# Substitutions in a nanobody designed against Clostridium FliT

Target, the Clostridium flagellar protein FliT (possibly one domain of it): MNELRESLVKFNKLTLKIINNIKEGNIDSIDSLMDDRQEIINLIESIDYSKEEFIEICTELKIIENNNELEKMIKNKKEELRNEIGELKVTRKANSGYNHRNSNGLIFSKKI

Starting nanobody: QVQLVETGGGLVQAGGSLRLSCVASGGTSSINNMGWFRQAPGKERDFVAGIRLSDGSPYYQDSVKGRFTISRDNAKNTVYLQMNSLKPEDTAVYYCKAHFFFGASRSGPPHVWGRGTLVTVSS

Co-folded model of the target and the binder:
Amino acid sequence: MNELRESLVKFNKLTLKIINNIKEGNIDSIDSLMDDRQEIINLIESIDYSKEEFIEICTELKIIENNNELEKMIKNKKEELRNEIGELKVTRKANSGYNHRNSNGLIFSKKI
Amino acid sequence: QVQLVETGGGLVQAGGSLRLSCVASGGTSSINNMGWFRQAPGKERDFVAGIRLSDGSPYYQDSVKGRFTISRDNAKNTVYLQMNSLKPEDTAVYYCKAHFFFGASRSGPPHVWGRGTLVTVSS
């Protein structure tokens, strides 16, 4: 029907695609998919829509629930990667080397 | 709740410049994006520019690209619109908008508007 609905449908499809990729361990494309999702957010911001219309569509498509699941999954994945890097640092200290690596990957440098 | 106050509007000759400011107050930590719309007399309110507050990534309507620059100062909860090479068709009330896309708003509004600031560009 309108720009808002089309954009929210696309946003939700991207959200679900990212969730599925994380579940399958396919993390290589997540940064680009998150960028695509942000471009949809920018597009939605550019529309002069009513609050009531936004809430109605988000409720219908369960957008907030899906977004909350994605944010939880990203948080958990960041914690897993941080723990793996911590274990690697312990191994390197046992070998008496001073190698410190920044653990910030592209996908997991996003600020909320 | 979040309140937005625009300043910096006024009268300027064509070819001139103005800088608009939008100061956000209230529960500002939930704001995801901020931006500017404008409404000329007798016209619908149109998007001008937006910015993602987390990293400063700007987004522009095509008609203002190269002339307008949006920027942010997160410490002051302020977003700026630098408007250069102004034309009479830029004459409008400029509104600041804050968007809470998926912030604390499970049941709250997705955005809030400022009261607007008038920009008049004379030929």

All structures and binding outcomes described here are computed, not measured. Residues are numbered sequentially along each chain, without an antibody numbering scheme.

The site is mostly helical. In the starting model, binder F101 and F102 of CDR3 cover a hydrophobic patch formed by target F11, I41, I44, F54, I63 and I64. Binder N33, R52, Y59 and H99 lie along a polar strip comprising target Q38, N42 and E45. The nanobody framework meets target S46 to D48, and the end of CDR3 rests against target Y49 and K51.

## Trial 1

N to E at position 32 alters a CDR1 residue that only grazes target Q38 and I41. Predicted affinity stands below that of the starting design, which is retained. The variant cannot be placed reliably on the target, so its contacts offer no explanation.

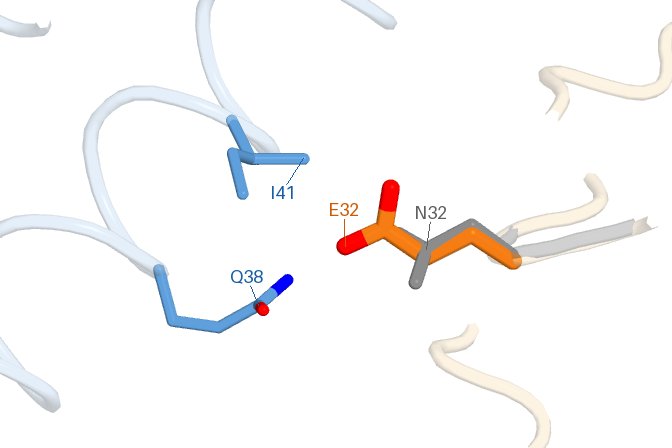
N to E at position 32, overlaid on the earlier pose near target Q38 and I41, with the old side chain gray, the new one orange and target residues blue. Dashes in these pictures mark polar contacts in a single prediction; the discussion ignores those that don't recur across predictions.

## Trial 2

F to L at position 101 replaces a CDR3 ring lying against target F11, I41, I44 and F54. Computed affinity increases relative to the starting design, and L101 is carried forward. The leucine has no persistent target contact, while binder Y59 gains a hydrogen bond to target E45. Removing the ring may let neighboring residues settle more favorably.

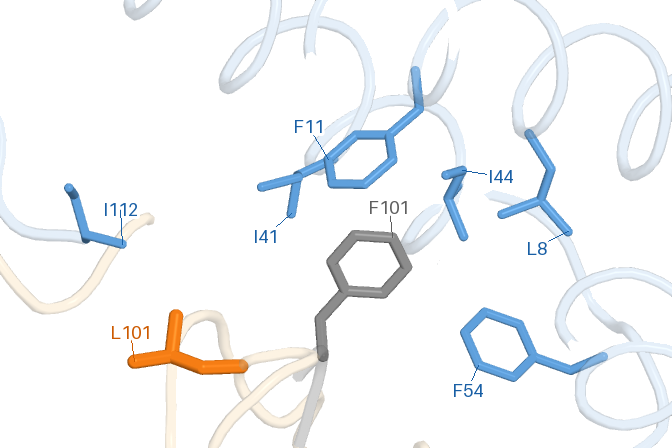
F to L at position 101, with target F11, I41, I44 and F54.

## Trial 3

L to K at position 101 is paired with A to G at position 104; neither outgoing CDR3 residue contacts the target consistently. The pair leaves the modelled hold looser than that of the best design so far and is discarded. The binder adopts a different pose, with K101 brushing target D31. A charge may be poorly suited to the hydrophobic patch, although the glycine could also contribute.

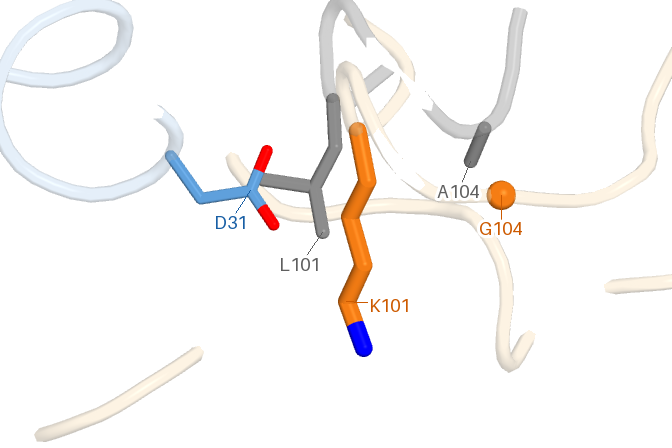
L to K at position 101 and A to G at position 104, with target D31 and the old binder overlaid on the new pose.

## Trial 4

H to S at position 99 shortens a CDR3 residue that rests on target E45 and hydrogen-bonds to target Y49. The substitution is predicted to benefit binding relative to the best design so far and is kept. S99 hydrogen-bonds to target E45, which also gains a salt bridge to binder K97, although binder N33, Y59 and K97 lose hydrogen bonds. A small hydroxyl-bearing side chain plausibly satisfies the carboxylate while leaving room for the lysine.

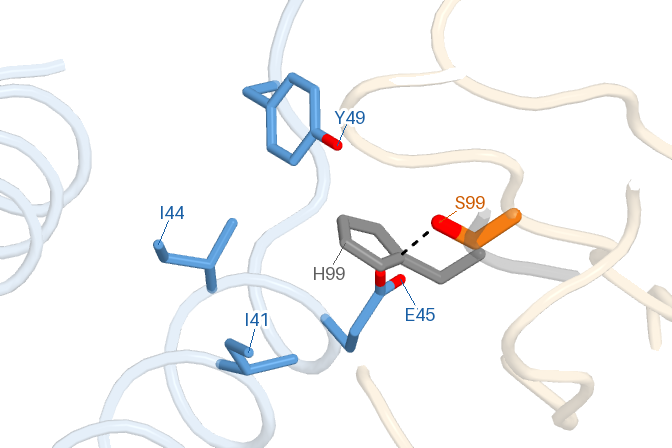
H to S at position 99, with target I41, I44, E45 and Y49.

## Trial 5

N to E at position 32 accompanies R to N at position 52. Binder N32 now has no regular partner, while R52 in CDR2 touches and hydrogen-bonds to target Q38. Predicted affinity stands above that of the best design so far, and both substitutions are adopted. N52 hydrogen-bonds to target Q38 and N42, whereas E32 stays unengaged. Pairing between amides is a plausible source of the gain, but N52 is not tested alone.

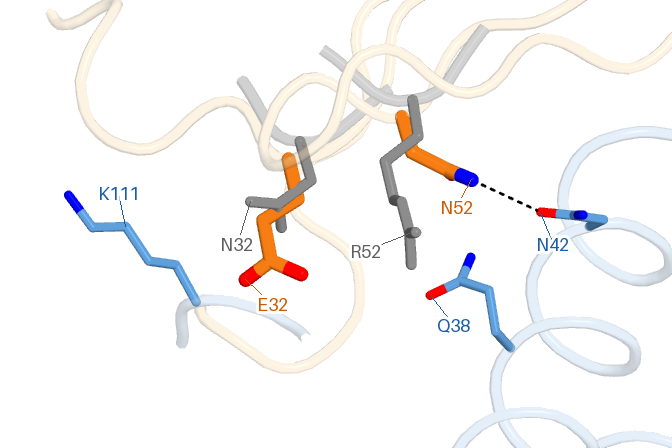
R to N at position 52 and N to E at position 32, with target Q38, N42 and K111.

## Trial 6

S to R at position 99 replaces the serine hydrogen-bonded to target E45. Computed affinity decreases sharply relative to the best design so far, so S99 stays. R99 forms a salt bridge with target E45, but binder L101 leaves target I41 and E45, and binder F102 leaves target L8. The added bulk appears to cost more than the charge pairing returns.

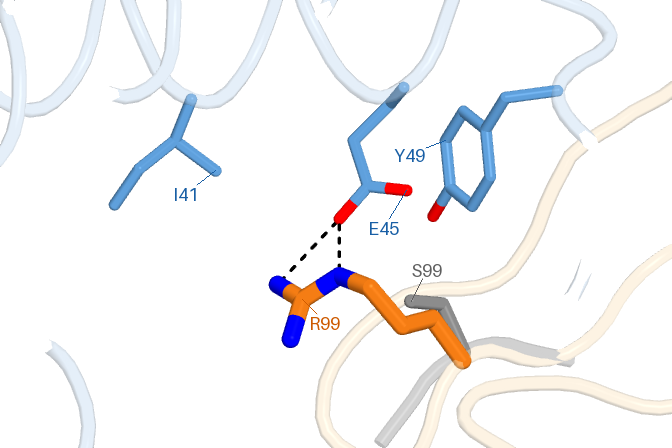
S to R at position 99, with target I41, E45 and Y49.

## Trial 7

F to T at position 102 removes a CDR3 ring nestled among target L8, F11, F54, C58, I63 and N67. This leaves the predicted hold looser than that of the best design so far, and F102 is retained. Of those partners, T102 keeps only F11 and N67, adding a backbone hydrogen bond with the latter. Threonine is probably too small and polar to cover the patch.

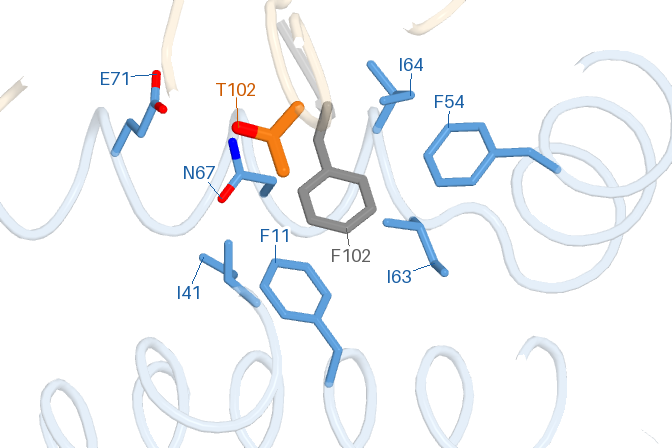
F to T at position 102, with target F11, F54, I63 and N67.

## Trial 8

This trial combines F to G at position 102, A to G at position 104 and R to E at position 106. Beforehand, F102 fills the hydrophobic patch, A104 skims target I64 and R106 forms a salt bridge with target E65. The combination is predicted to be strongly detrimental relative to the best design so far and is dropped. No dependable pose emerges. Lost hydrophobic burial, a more flexible CDR3 and charge repulsion are all possible causes.

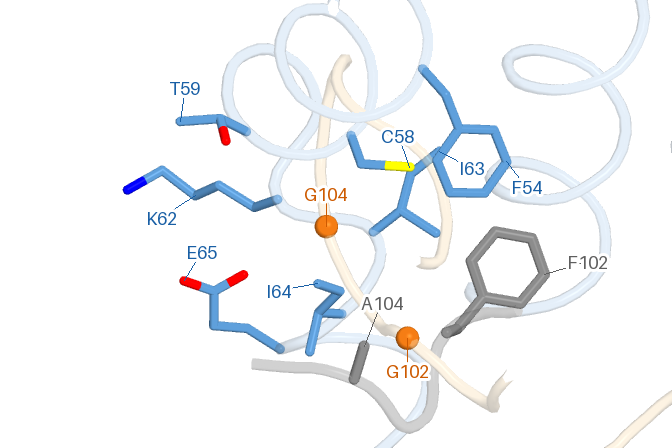
F to G at position 102 and A to G at position 104, overlaid on the earlier pose near target F54, C58, I63 and I64.

## Trial 9

A to K at position 104 lengthens a residue in marginal contact with target I64. Expected affinity stands about level with that of the best design so far, which keeps A104. K104 forms a salt bridge with target E71, but target Y49 loses its packing with binder P110 and its hydrogen bond to binder H111. These changes may offset one another.

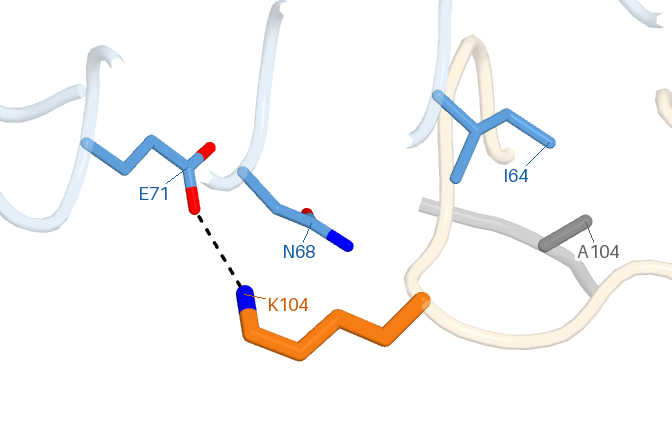
A to K at position 104, with target I64, N68 and E71 and the old binder overlaid on the new pose.

## Trial 10

S to G at position 107 trims a CDR3 residue with no lasting target contact. Computed affinity roughly matches that of the best design so far, and S107 stays. G107 is likewise unengaged. Among shifts elsewhere, binder R106 loses its salt bridge to target E65, suggesting that this pairing is replaceable.

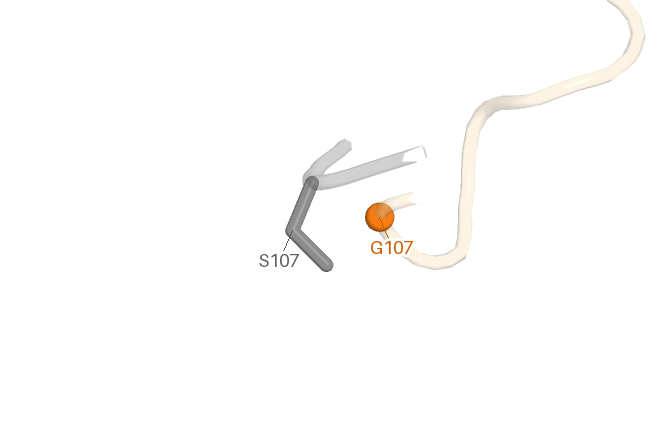
S to G at position 107, with no target residue near enough to draw.

## Trial 11

D to M at position 55 in CDR2 is combined with S to R at position 107; neither original residue has a stable target partner. The pair leaves the modelled hold much looser than that of the best design so far and is rejected. The variant's placement is uncertain, and the contacts neither explain the loss nor single out a substitution.

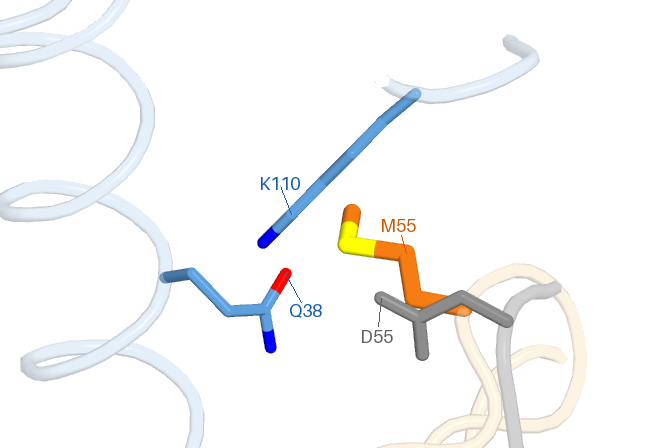
D to M at position 55, overlaid on the earlier pose near target Q38 and K110.

## Trial 12

Y to F at position 59 removes the hydroxyl from a CDR2 ring resting on target N42 and E45. The substitution is predicted to be roughly neutral relative to the best design so far, and Y59 remains. F59 lies against the same residues, which suggests that the ring matters more than the hydroxyl.

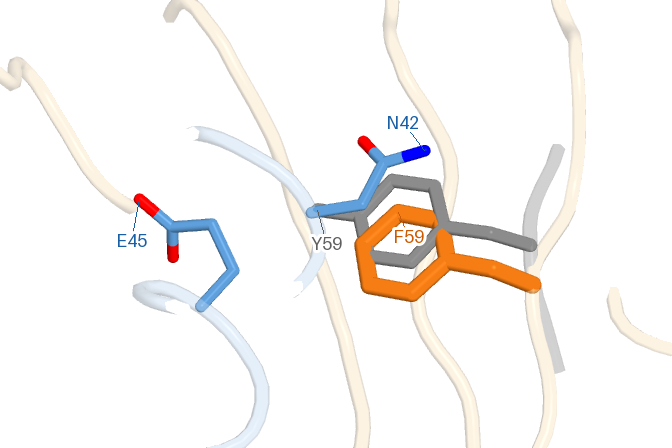
Y to F at position 59, with target N42 and E45.

## Trial 13

G to W at position 108 enlarges a CDR3 residue that just reaches target I55. Predicted affinity stands below that of the best design so far, so G108 is kept. W108 still only grazes I55, and binder R106 loses its salt bridge. Tryptophan may restrict the loop without burying enough surface to compensate.

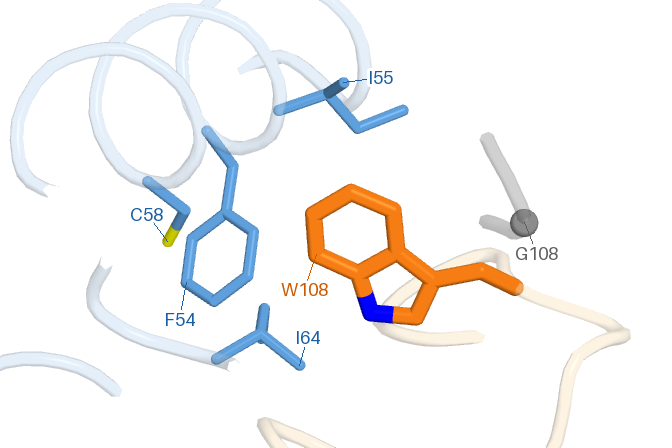
G to W at position 108, with target F54, I55, C58 and I64.

## Trial 14

E to L at position 32, N to R at position 33 and R to S at position 106 are made together. Beforehand, E32 is unengaged, N33 in CDR1 leans on target E45 and R106 pairs with target E65. Computed affinity increases relative to the best design so far, and all three are carried forward.

R33 hydrogen-bonds to target N42 and to the side chain and backbone of target Q38, and lies along target I41 and E45. L32 finds no steady partner, while S106 lightly touches target I64 and N68. Binder F102 gains target I41 and I64 but loses L8. Arginine's long stem and hydrogen-bond donors appear well suited to the polar strip, though its contribution is not isolated.

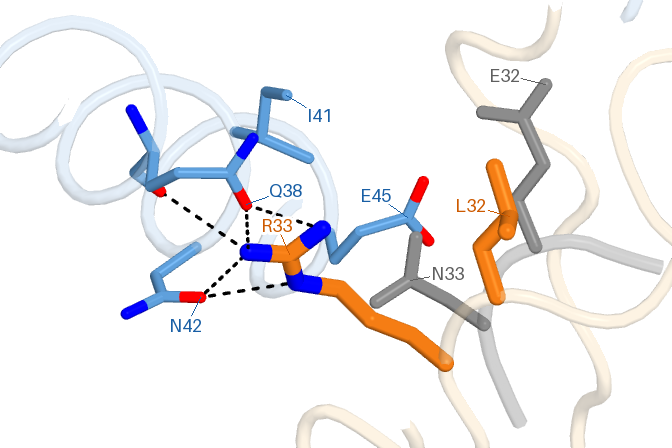
N to R at position 33 and E to L at position 32, with target Q38, I41, N42 and E45.

## Trial 15

F to I at position 102 replaces the ring now seated against target F11, I41, F54, I63 and I64. This leaves the predicted hold looser than that of the best design so far, and F102 stays. I102 reaches only target F11 and N67, and binder H111 loses its hydrogen bond to target Y49. Hydrophobicity alone seems insufficient: like threonine, isoleucine lacks the ring's span.

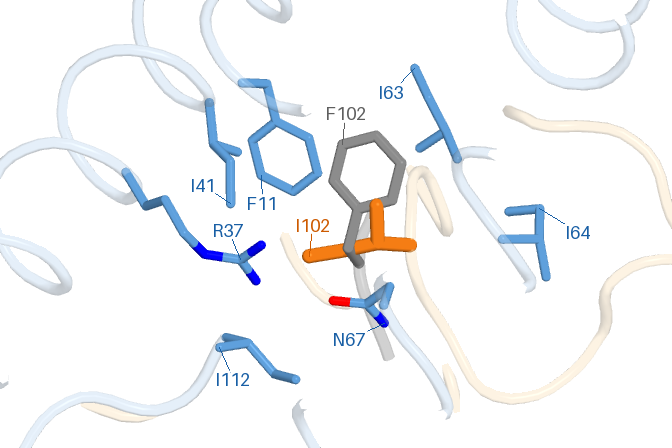
F to I at position 102, with target F11, I41, I63, I64 and N67.

## Trial 16

R to Y at position 33 joins L to F at position 101 and A to S at position 104. Beforehand, R33 hydrogen-bonds to target Q38 and N42, L101 touches target F54 and A104 touches target E71. The set is predicted to be highly detrimental relative to the best design so far and is discarded.

Y33 rests on target I41 and E45 without the hydrogen bonds, and S104 disengages. F101 regains its starting contacts, including target I41, which binder F102 loses. Lost polar bonding and competition between adjacent rings may both contribute, the latter in keeping with trial 2.

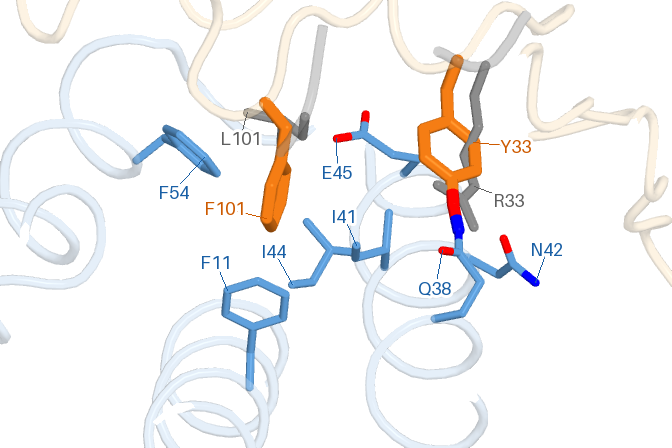
L to F at position 101 and R to Y at position 33, with target F11, Q38, I41, N42, E45 and F54.

## Trial 17

S to R at position 105 changes a CDR3 residue whose backbone hydrogen-bonds to target N68. Expected affinity stands about level with that of the best design so far, which retains S105. R105 preserves the bond, presumably because it depends little on the side chain.

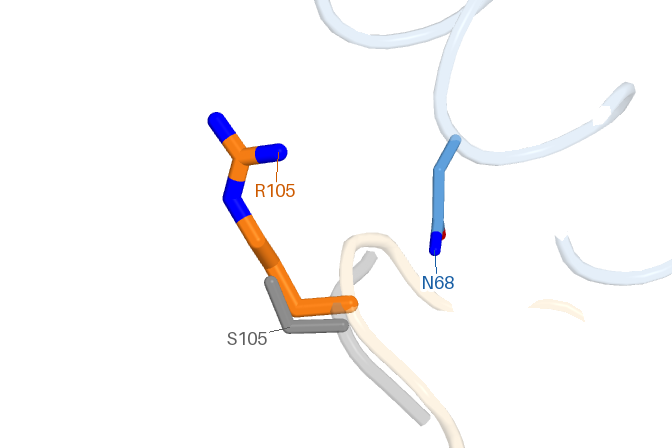
S to R at position 105, with target N68.

## Trial 18

S to H at position 99 restores the starting residue where serine touches and hydrogen-bonds to target E45. Computed affinity decreases greatly relative to the best design so far, so S99 is kept. No reliable pose is obtained, but the result agrees with trials 4 and 6 in suggesting limited room beside E45.

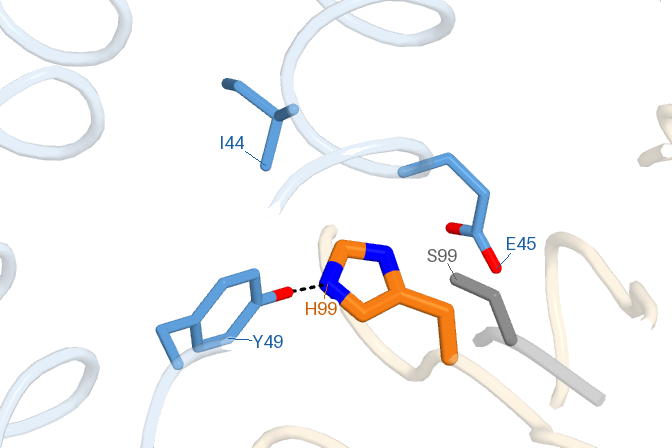
S to H at position 99, with target I44, E45 and Y49.

## Final design and target preferences

The best design overall comes from trial 14: QVQLVETGGGLVQAGGSLRLSCVASGGTSSILRMGWFRQAPGKERDFVAGINLSDGSPYYQDSVKGRFTISRDNAKNTVYLQMNSLKPEDTAVYYCKASFLFGASSSGPPHVWGRGTLVTVSS

It differs from the start by L32, R33, N52, S99, L101 and S106. Its predicted binding is far stronger, and its interface is modelled with confidence.

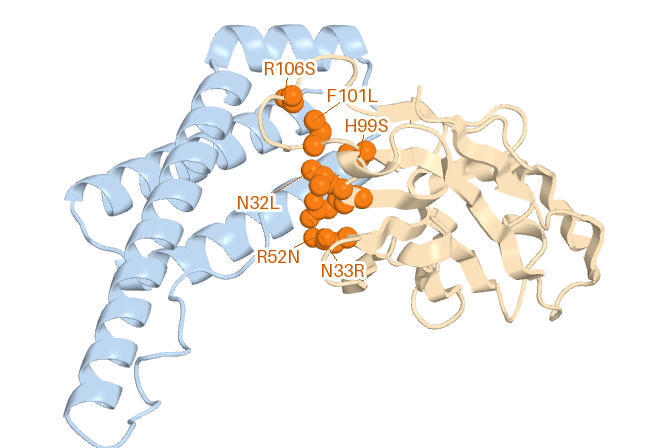
The whole final complex, with the target pale blue, the binder pale orange and side chains that differ from the start as orange spheres.

On the target's hydrophobic patch, the predictions favor phenylalanine at binder position 102, with leucine beside it at 101. Along the polar strip, they favor a small serine at 99, which engages target E45 together with binder K97. They also favor designs that offer hydrogen-bonding side chains to target Q38 and N42, here binder R33 and N52, although each arrives with other substitutions. Either tyrosine or phenylalanine serves at 59.

Binder F37, R45 and F47 against target S46 to D48, and binder P109 to H111 against target Y49, K51 and F54, support the modelled interface, but their preferences are untested.

The predictions argue against bulk at binder position 99, threonine or isoleucine at 102, phenylalanine and possibly lysine at 101, and tryptophan at 108. An added salt bridge is no guarantee of improvement, being predicted neutral at 104 and accompanying a large predicted loss at 99. At this site, the predictions appear to favor side-chain fit and well-placed hydrogen bonds over extra charge pairs.